# Redesigning a Minibinder Against a Bacterial Acyltransferase

A loop tryptophan, with its broad aromatic ring, is the most distinctive residue of this binding site on 1-acyl-sn-glycerol-3-phosphate acyltransferase from Syntrophomonadaceae. The site also includes a leucine-rich helix bearing two arginines, and the loop and strand that follow it.

Target sequence: MFYRLAWLIMRLFFTLLGLKIEGTDKLPAKGAAIIVSNHVSNWDPIVVGIAFKRPVYFMAKAELFQNKLGRAFFTALNAFPVKRGSADRGAIRKAISILEEGKVLGIFPEGTRNKTGASMEAQNGAAMLALKTGAPVIPVACIGTKSLLPWGWKKPLVLRVGNPIYLEEFKGQKINSALLNQVSERIMQEIEALLSK

Starting binder, 81 residues: MSEFERMMIEKYLSRMPAEQIQEVLETLQELLEVLEEMYAEAGGKSKFLKDLIKYTKDVIKLVKKILKKKIPEEAAEKHHN

The predicted pose of the binder on its target:
């Protein structure tokens, strides 16, 4: 109930601000999927979440869950904590569980430059999860969300969804750093193509 | 709702493309469904939810009226381009 209400309120807000959403039909109606989006604004997870009727689960900074109010709010929005800059086995386990339940996981790489080719290391988590679970990767581009407030958004406010990336060609291959980098580069290329349209 | 609120809504939405106004309408209709579910779960006794439902219905009616005007206007503009 709370997620659906929050979804509707945020959807209304961004629609009134002129948000244009393109390609939402490209997210499969059923089954696990991993959404990977550029990240230029704190609004980006919300904008991605409201783009789709299917609930989207998000990894969020552990700092946001430190007090009771933040923990309750973000947990109700399908966020779960991840520690910055470390191998967080609990967060990875939770992500795999979500995907094994046939749900949608959203990943927003942090600490990378948004104007030039981003670091492949930041994308390798998404590649690992996709290869381990078999879930397709759905590339998404968020455009104009950096200047959303205050009323500085004279640029188009757009979310674009790309075609699913199916990794069947890598089935049976050992997951090593070369494969992770290859998959991550493909994901970033698709996101950059959406940003340039 | 007040006449001031009606006028402000009309001014704002009339500048939007019909496609976006349609999205606003659909989102409001879904919001109304959630509010009505909440009202029923509260045993039909929440004055706040009752008033909010009424206001949302009034806004939906206004948005439908605006959208009905907007569609012919956009068609006429495209014909002249």

All structures and binding outcomes here were predicted from models of the interface, and none was measured.

The starting binder laid its second helix along the target helix. Binder V24, T27, L28, L31 and V34 covered target L16, L12, L8 and L5, while binder glutamates paired with target R4, R11 and K53. In each round, a script made replacements in the parent sequence, the best design up to that point.

## Round 1: E30M and L31V

Together, E30M and L31V sharply reduced predicted binding. Both second-helix positions had rested against target L8, and binder E30 had formed a salt bridge with target K53. Methionine removed the charge and valine shortened the hydrophobic reach. Either could have mattered, but the variant could not be placed reliably on the target, and it was discarded.

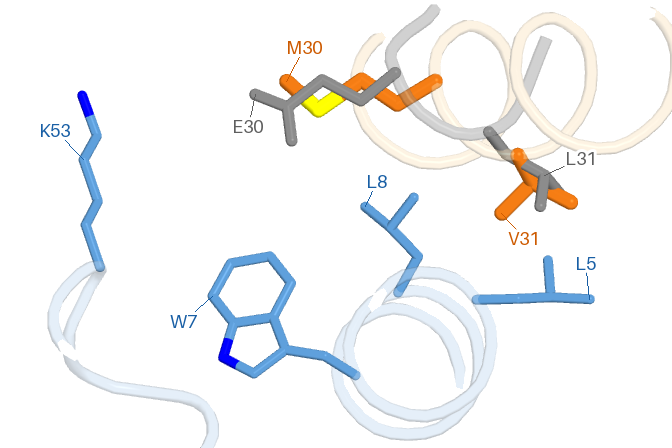
E30M and L31V near target L5, W7, L8 and K53, with old side chains gray, new ones orange and target residues blue. The close-ups each come from a single predicted structure, whose polar contacts are dashed; a bond that most other predictions lack is treated as absent in the text.

## Round 2: Q20W

Q20W lost heavily in predicted binding and was dropped. Binder Q20, early in the second helix, had hydrogen-bonded to the backbone of target G18 and L19. No dependable binding arrangement emerged with tryptophan, whose rigid ring may have been too bulky to lie against that loop.

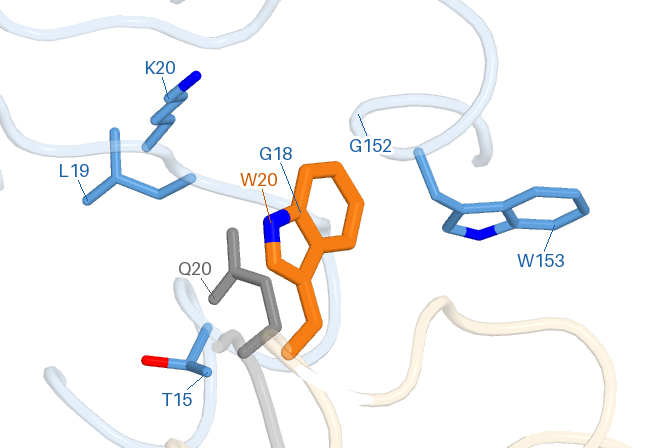
Q20W beside target T15, G18, L19, K20 and W153.

## Round 3: Q20N and L28T

Essentially no effect on affinity was expected from Q20N with L28T. The shorter amide hydrogen-bonded to the backbone of target T15 in place of G18 and L19. Farther along the helix, threonine only grazed target L12, which leucine had covered. Binder V24 picked up L12, perhaps compensating, while binder V34 lost target L8. The parent sequence stayed.

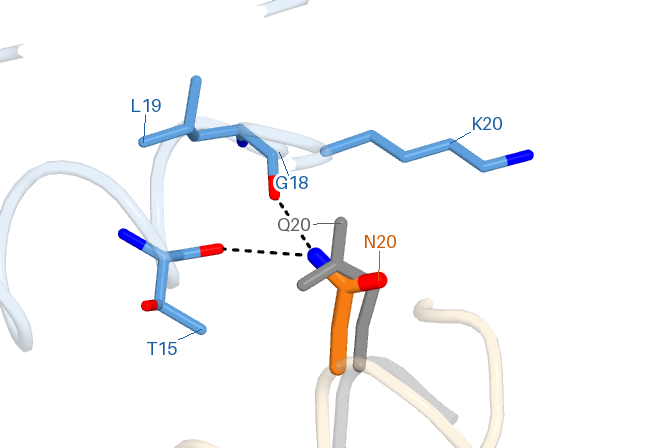
Q20N beside target T15, G18, L19 and K20.

## Round 4: L13Y and E19L

For L13Y with E19L, computed binding strength shrank greatly. Binder L13, in the first helix, had only brushed target L16, and binder E19, in the second, had no consistent partner. The variant gave no trustworthy complex and was set aside. These sparse contacts did not explain the loss.

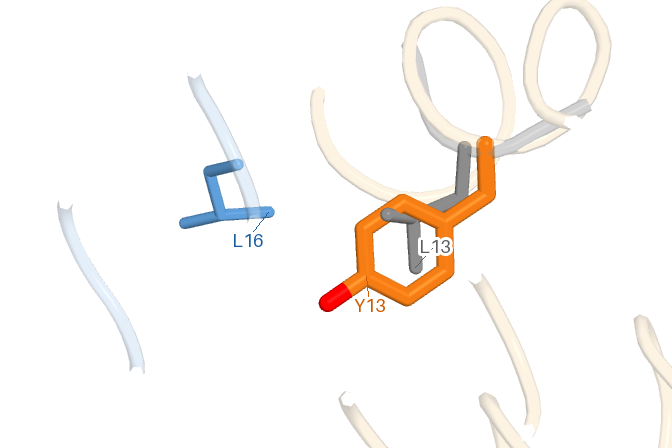
L13Y beside target L16.

## Round 5: Q20I and M38Q

The Q20I and M38Q variant was predicted to bind far less tightly than the parent sequence. Isoleucine's side chain could not hydrogen-bond to the target loop and scarcely reached target T15. At binder position 38, in the second helix, glutamine still lay against target M1. Salt bridges from binder E30 to target K53 and binder E33 to target R4 also disappeared. Neither replacement could be blamed alone, and neither was kept.

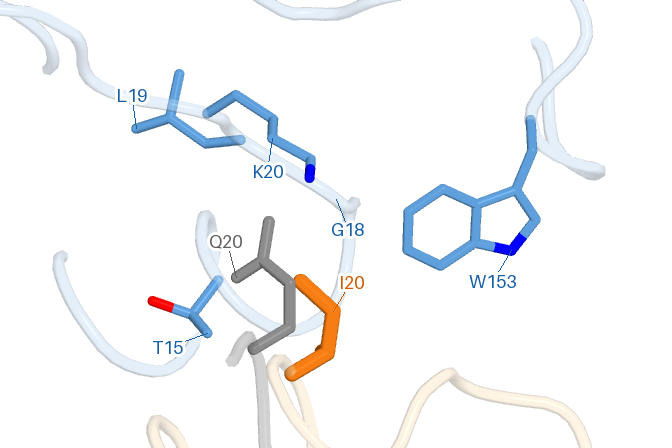
Q20I with target T15, G18, L19, K20 and W153.

## Round 6: Y12W and V24I

Y12W with V24I greatly reduced modelled binding and was rejected. In the first helix, tryptophan kept tyrosine's hydrogen bond to the backbone of target L16 but shifted its packing from that leucine to target W151. Isoleucine touched target T15 as well as L16. Binder E23 and E33 lost their salt bridges to target R11 and R4, suggesting that the added bulk disturbed how the binder sat.

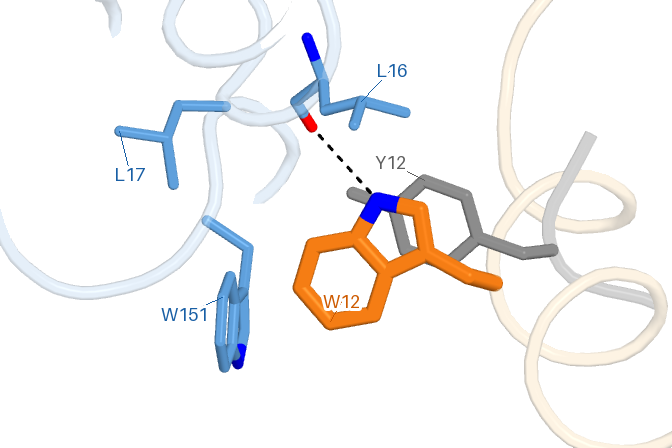
Y12W near target L16, L17 and W151.

## Round 7: E23V

E23V was a winner in predicted binding and entered the parent sequence. This second-helix glutamate had paired with target R11 and leaned on target T15. Valine kept only the T15 contact, and binder V24 lost its packing against target L16, so the contacts alone did not explain the gain. Possibly a compact nonpolar group covered the threonine without the cost of stripping water from a charge.

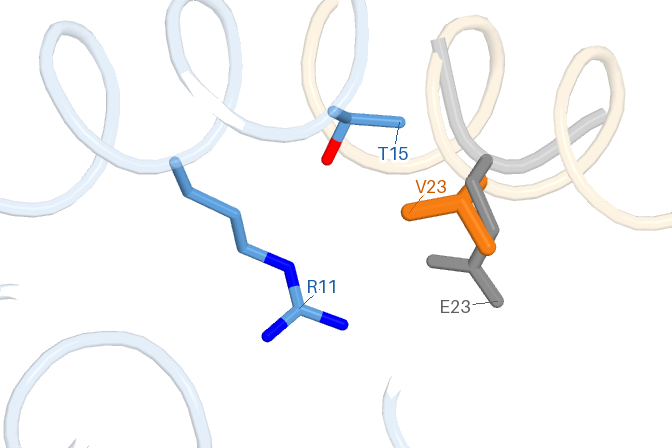
E23V beside target R11 and T15.

## Round 8: E30G

The expected effect of E30G on affinity was detrimental. In the new parent sequence, binder E30 bridged to both target R4 and K53 and lay against L8. Glycine, lacking a side chain, made only glancing contact with R4 and L8 and may also have loosened the helix. Glutamate was retained.

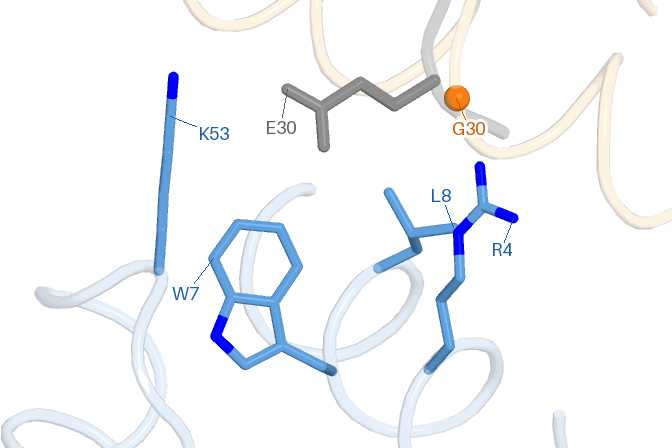
E30G with target R4, W7, L8 and K53.

## Round 9: V34I

With V34I, predicted binding strength fell. Valine, late in the second helix, had fitted against target R4, L5 and L8. Isoleucine lost L5, although binder Q20 regained a hydrogen bond to the backbone of target G18. The larger side chain apparently matched this surface less well, and valine stayed.

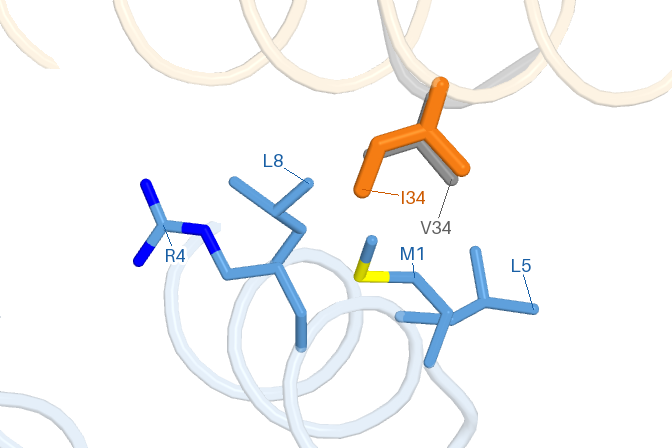
V34I among target M1, R4, L5 and L8.

## Round 10: Y12F and R15Q

The Y12F and R15Q variant was computed to bind less tightly than the parent sequence. Phenylalanine still met target L16 and exchanged target W151 for W153, but lacked the hydroxyl for a backbone hydrogen bond. Glutamine, also in the first helix, reached W153 where arginine had had no stable partner. The missing bond was a plausible cause, though the replacements were not separated. Both were dropped.

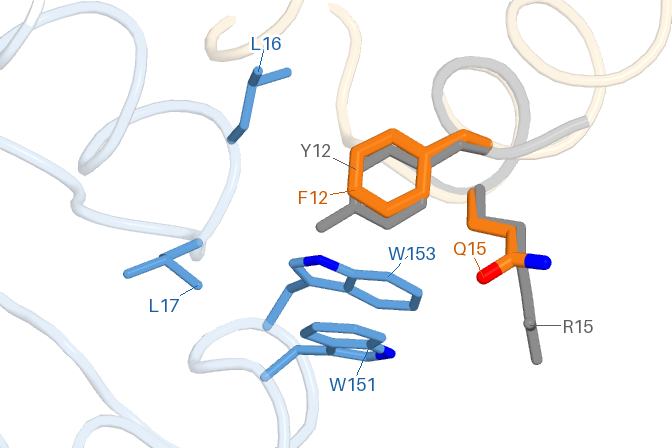
Y12F and R15Q near target L16, L17, W151 and W153.

## Round 11: Q20N

On its own, Q20N did essentially nothing to predicted binding and was not adopted. Asparagine preserved glutamine's hydrogen bond to the backbone of target L19, while binder M16 settled against target L16. Either length of amide seemed able to serve this loop.

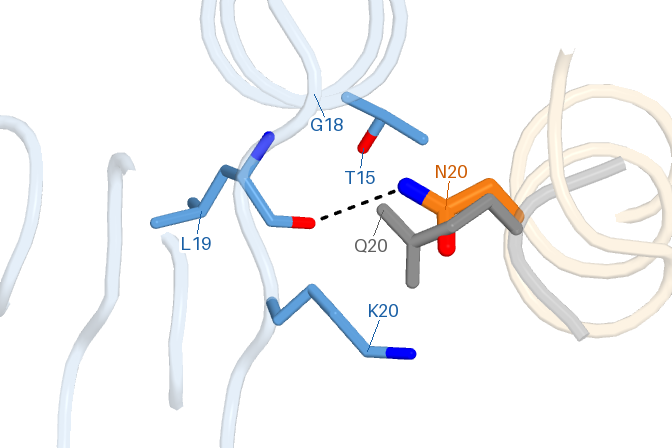
Q20N alongside target T15, G18, L19 and K20.

## Round 12: R15I

R15I counted as neutral for modelled binding. Unlike arginine, isoleucine rested on target W153. Binder P17 and Q20 joined it there, and Q20 added a hydrogen bond to the backbone of target G18. Covering more of the tryptophan evidently brought little net benefit, and the parent sequence stood.

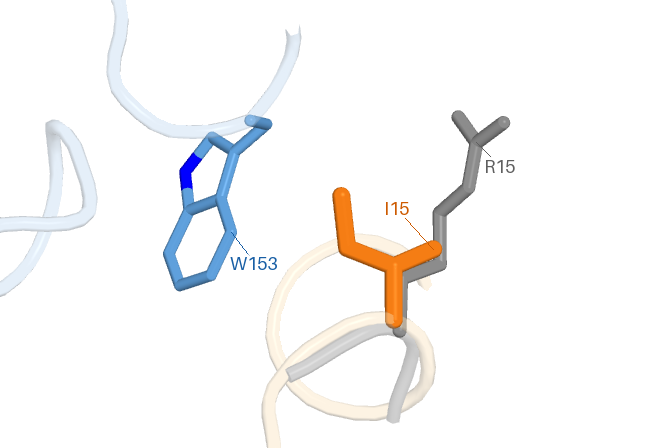
R15I beside target W153.

## Round 13: Q20D and L31Y

The predicted effect of Q20D with L31Y on affinity was severely detrimental. Aspartate traded the hydrogen bond to the backbone of target L19 for a salt bridge with target K20. Tyrosine met target L5, whereas leucine had met L8. A charge beside the loop backbone or a large ring between the helices could each have been costly. Neither was carried forward.

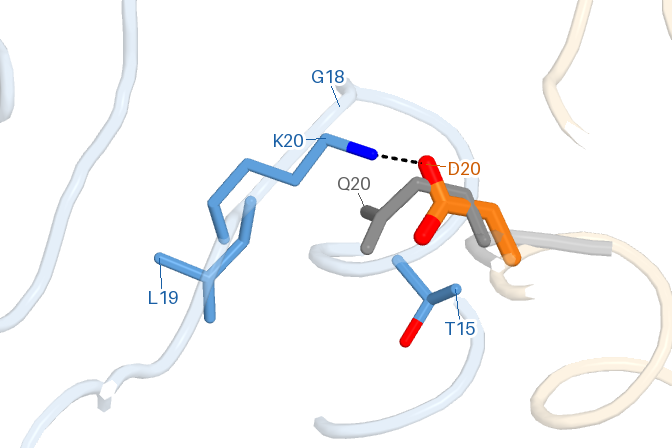
Q20D near target T15, G18, L19 and K20.

## Round 14: Q20L and V23A

For Q20L with V23A, computed binding strength held about level. Leucine gave up the hydrogen bond to target L19 and lay against G18, while alanine lost most of valine's contact with target T15. New packing may have offset this: binder R15 met target W153, and binder M16 and V24 met target L16. The parent sequence was unchanged.

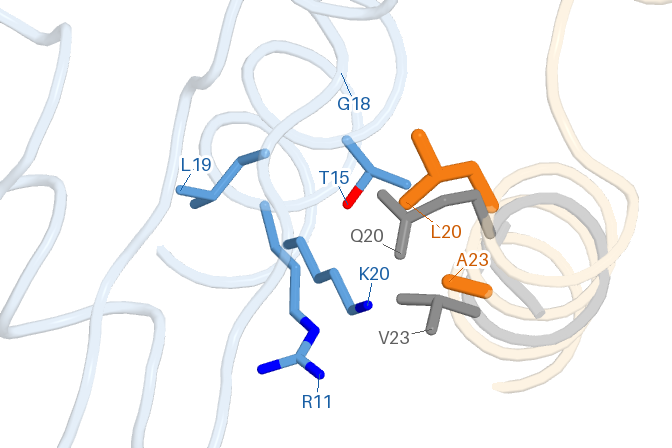
Q20L and V23A with target R11, T15, G18, L19 and K20.

## Round 15: M16L and Q20N

The M16L and Q20N variant was predicted to bind more tightly and became the parent sequence. In the binder loop between the first two helices, methionine had only skimmed target T15 and L16. Leucine packed against target L16, as binder V24 now did too. Asparagine kept the backbone hydrogen bond to target L19, added one to T15 and nestled against that threonine. Because Q20N alone had been neutral in the same parent sequence, the gain pointed to M16L, by itself or in cooperation with asparagine.

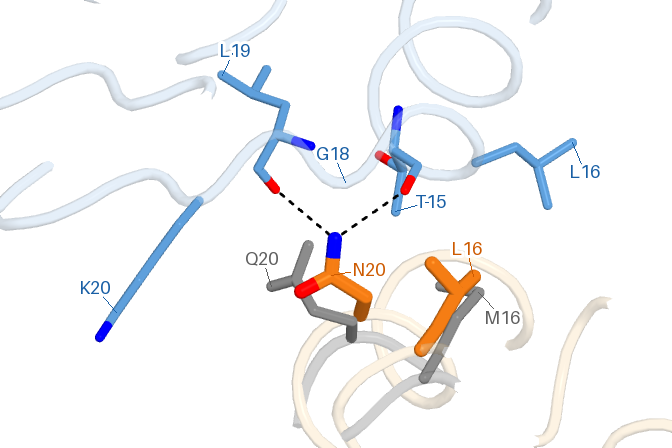
M16L and Q20N near target T15, L16, G18, L19 and K20.

## Round 16: E30W

E30W cut predicted binding steeply and was rejected. Tryptophan touched target L8 and K53 but could not replace glutamate's salt bridge to the lysine. Although binder T27 gained a hydrogen bond to target R11, binder V24 lost target L12, and binder E33 and V34 lost their hold on target R4. The ring probably displaced the helix.

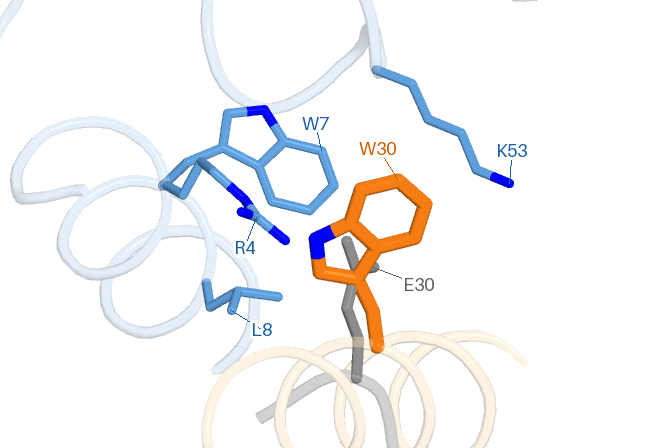
E30W among target R4, W7, L8 and K53.

## The resulting design: M16L, Q20N and E23V

The best design came from round 15 and carried M16L, Q20N and E23V. Its interface was modelled with confidence, and its predicted binding was far better than that of the starting binder.

Final sequence: MSEFERMMIEKYLSRLPAENIQVVLETLQELLEVLEEMYAEAGGKSKFLKDLIKYTKDVIKLVKKILKKKIPEEAAEKHHN

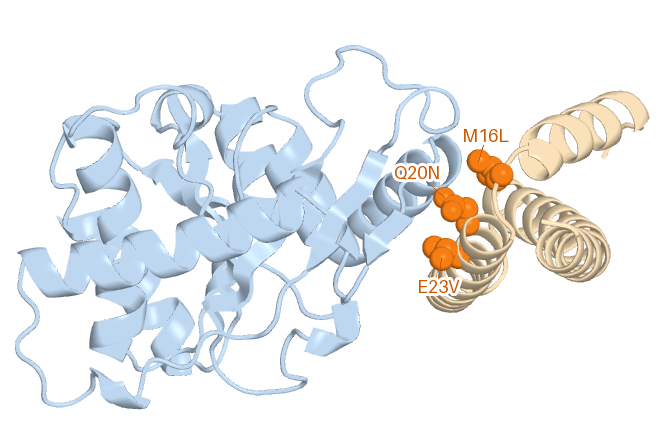
The final complex, with the target pale blue, the binder pale orange and the side chains changed by M16L, Q20N and E23V as orange spheres.

## What this target wants from a binder

The predictions favored modestly sized, mostly nonpolar side chains along the target helix. Binder L16, V23 and V24 covered target T15 and L16, while binder T27, L28 and L31 covered target L8 and L12. At binder position 34, valine was preferred to isoleucine.

Polar contacts secured both ends of this strip. At one end, binder Y12 and N20 hydrogen-bonded to the target backbone, although leucine at position 20 was tolerated alongside V23A. At the other, binder E30 paired with target K53, and every variant replacing it fared worse. Binder E33 and E37 paired with target R4 but were never varied.

The predictions argued against tryptophan at binder positions 20 and 30 and glycine at 30. Larger aromatics at 12, 13 and 31, and isoleucine or aspartate at 20, were also suspect, though tested only alongside other replacements. Extra contact with target W153 brought no clear reward, and at binder position 23 a small hydrophobic side chain was favored over a salt bridge to target R11.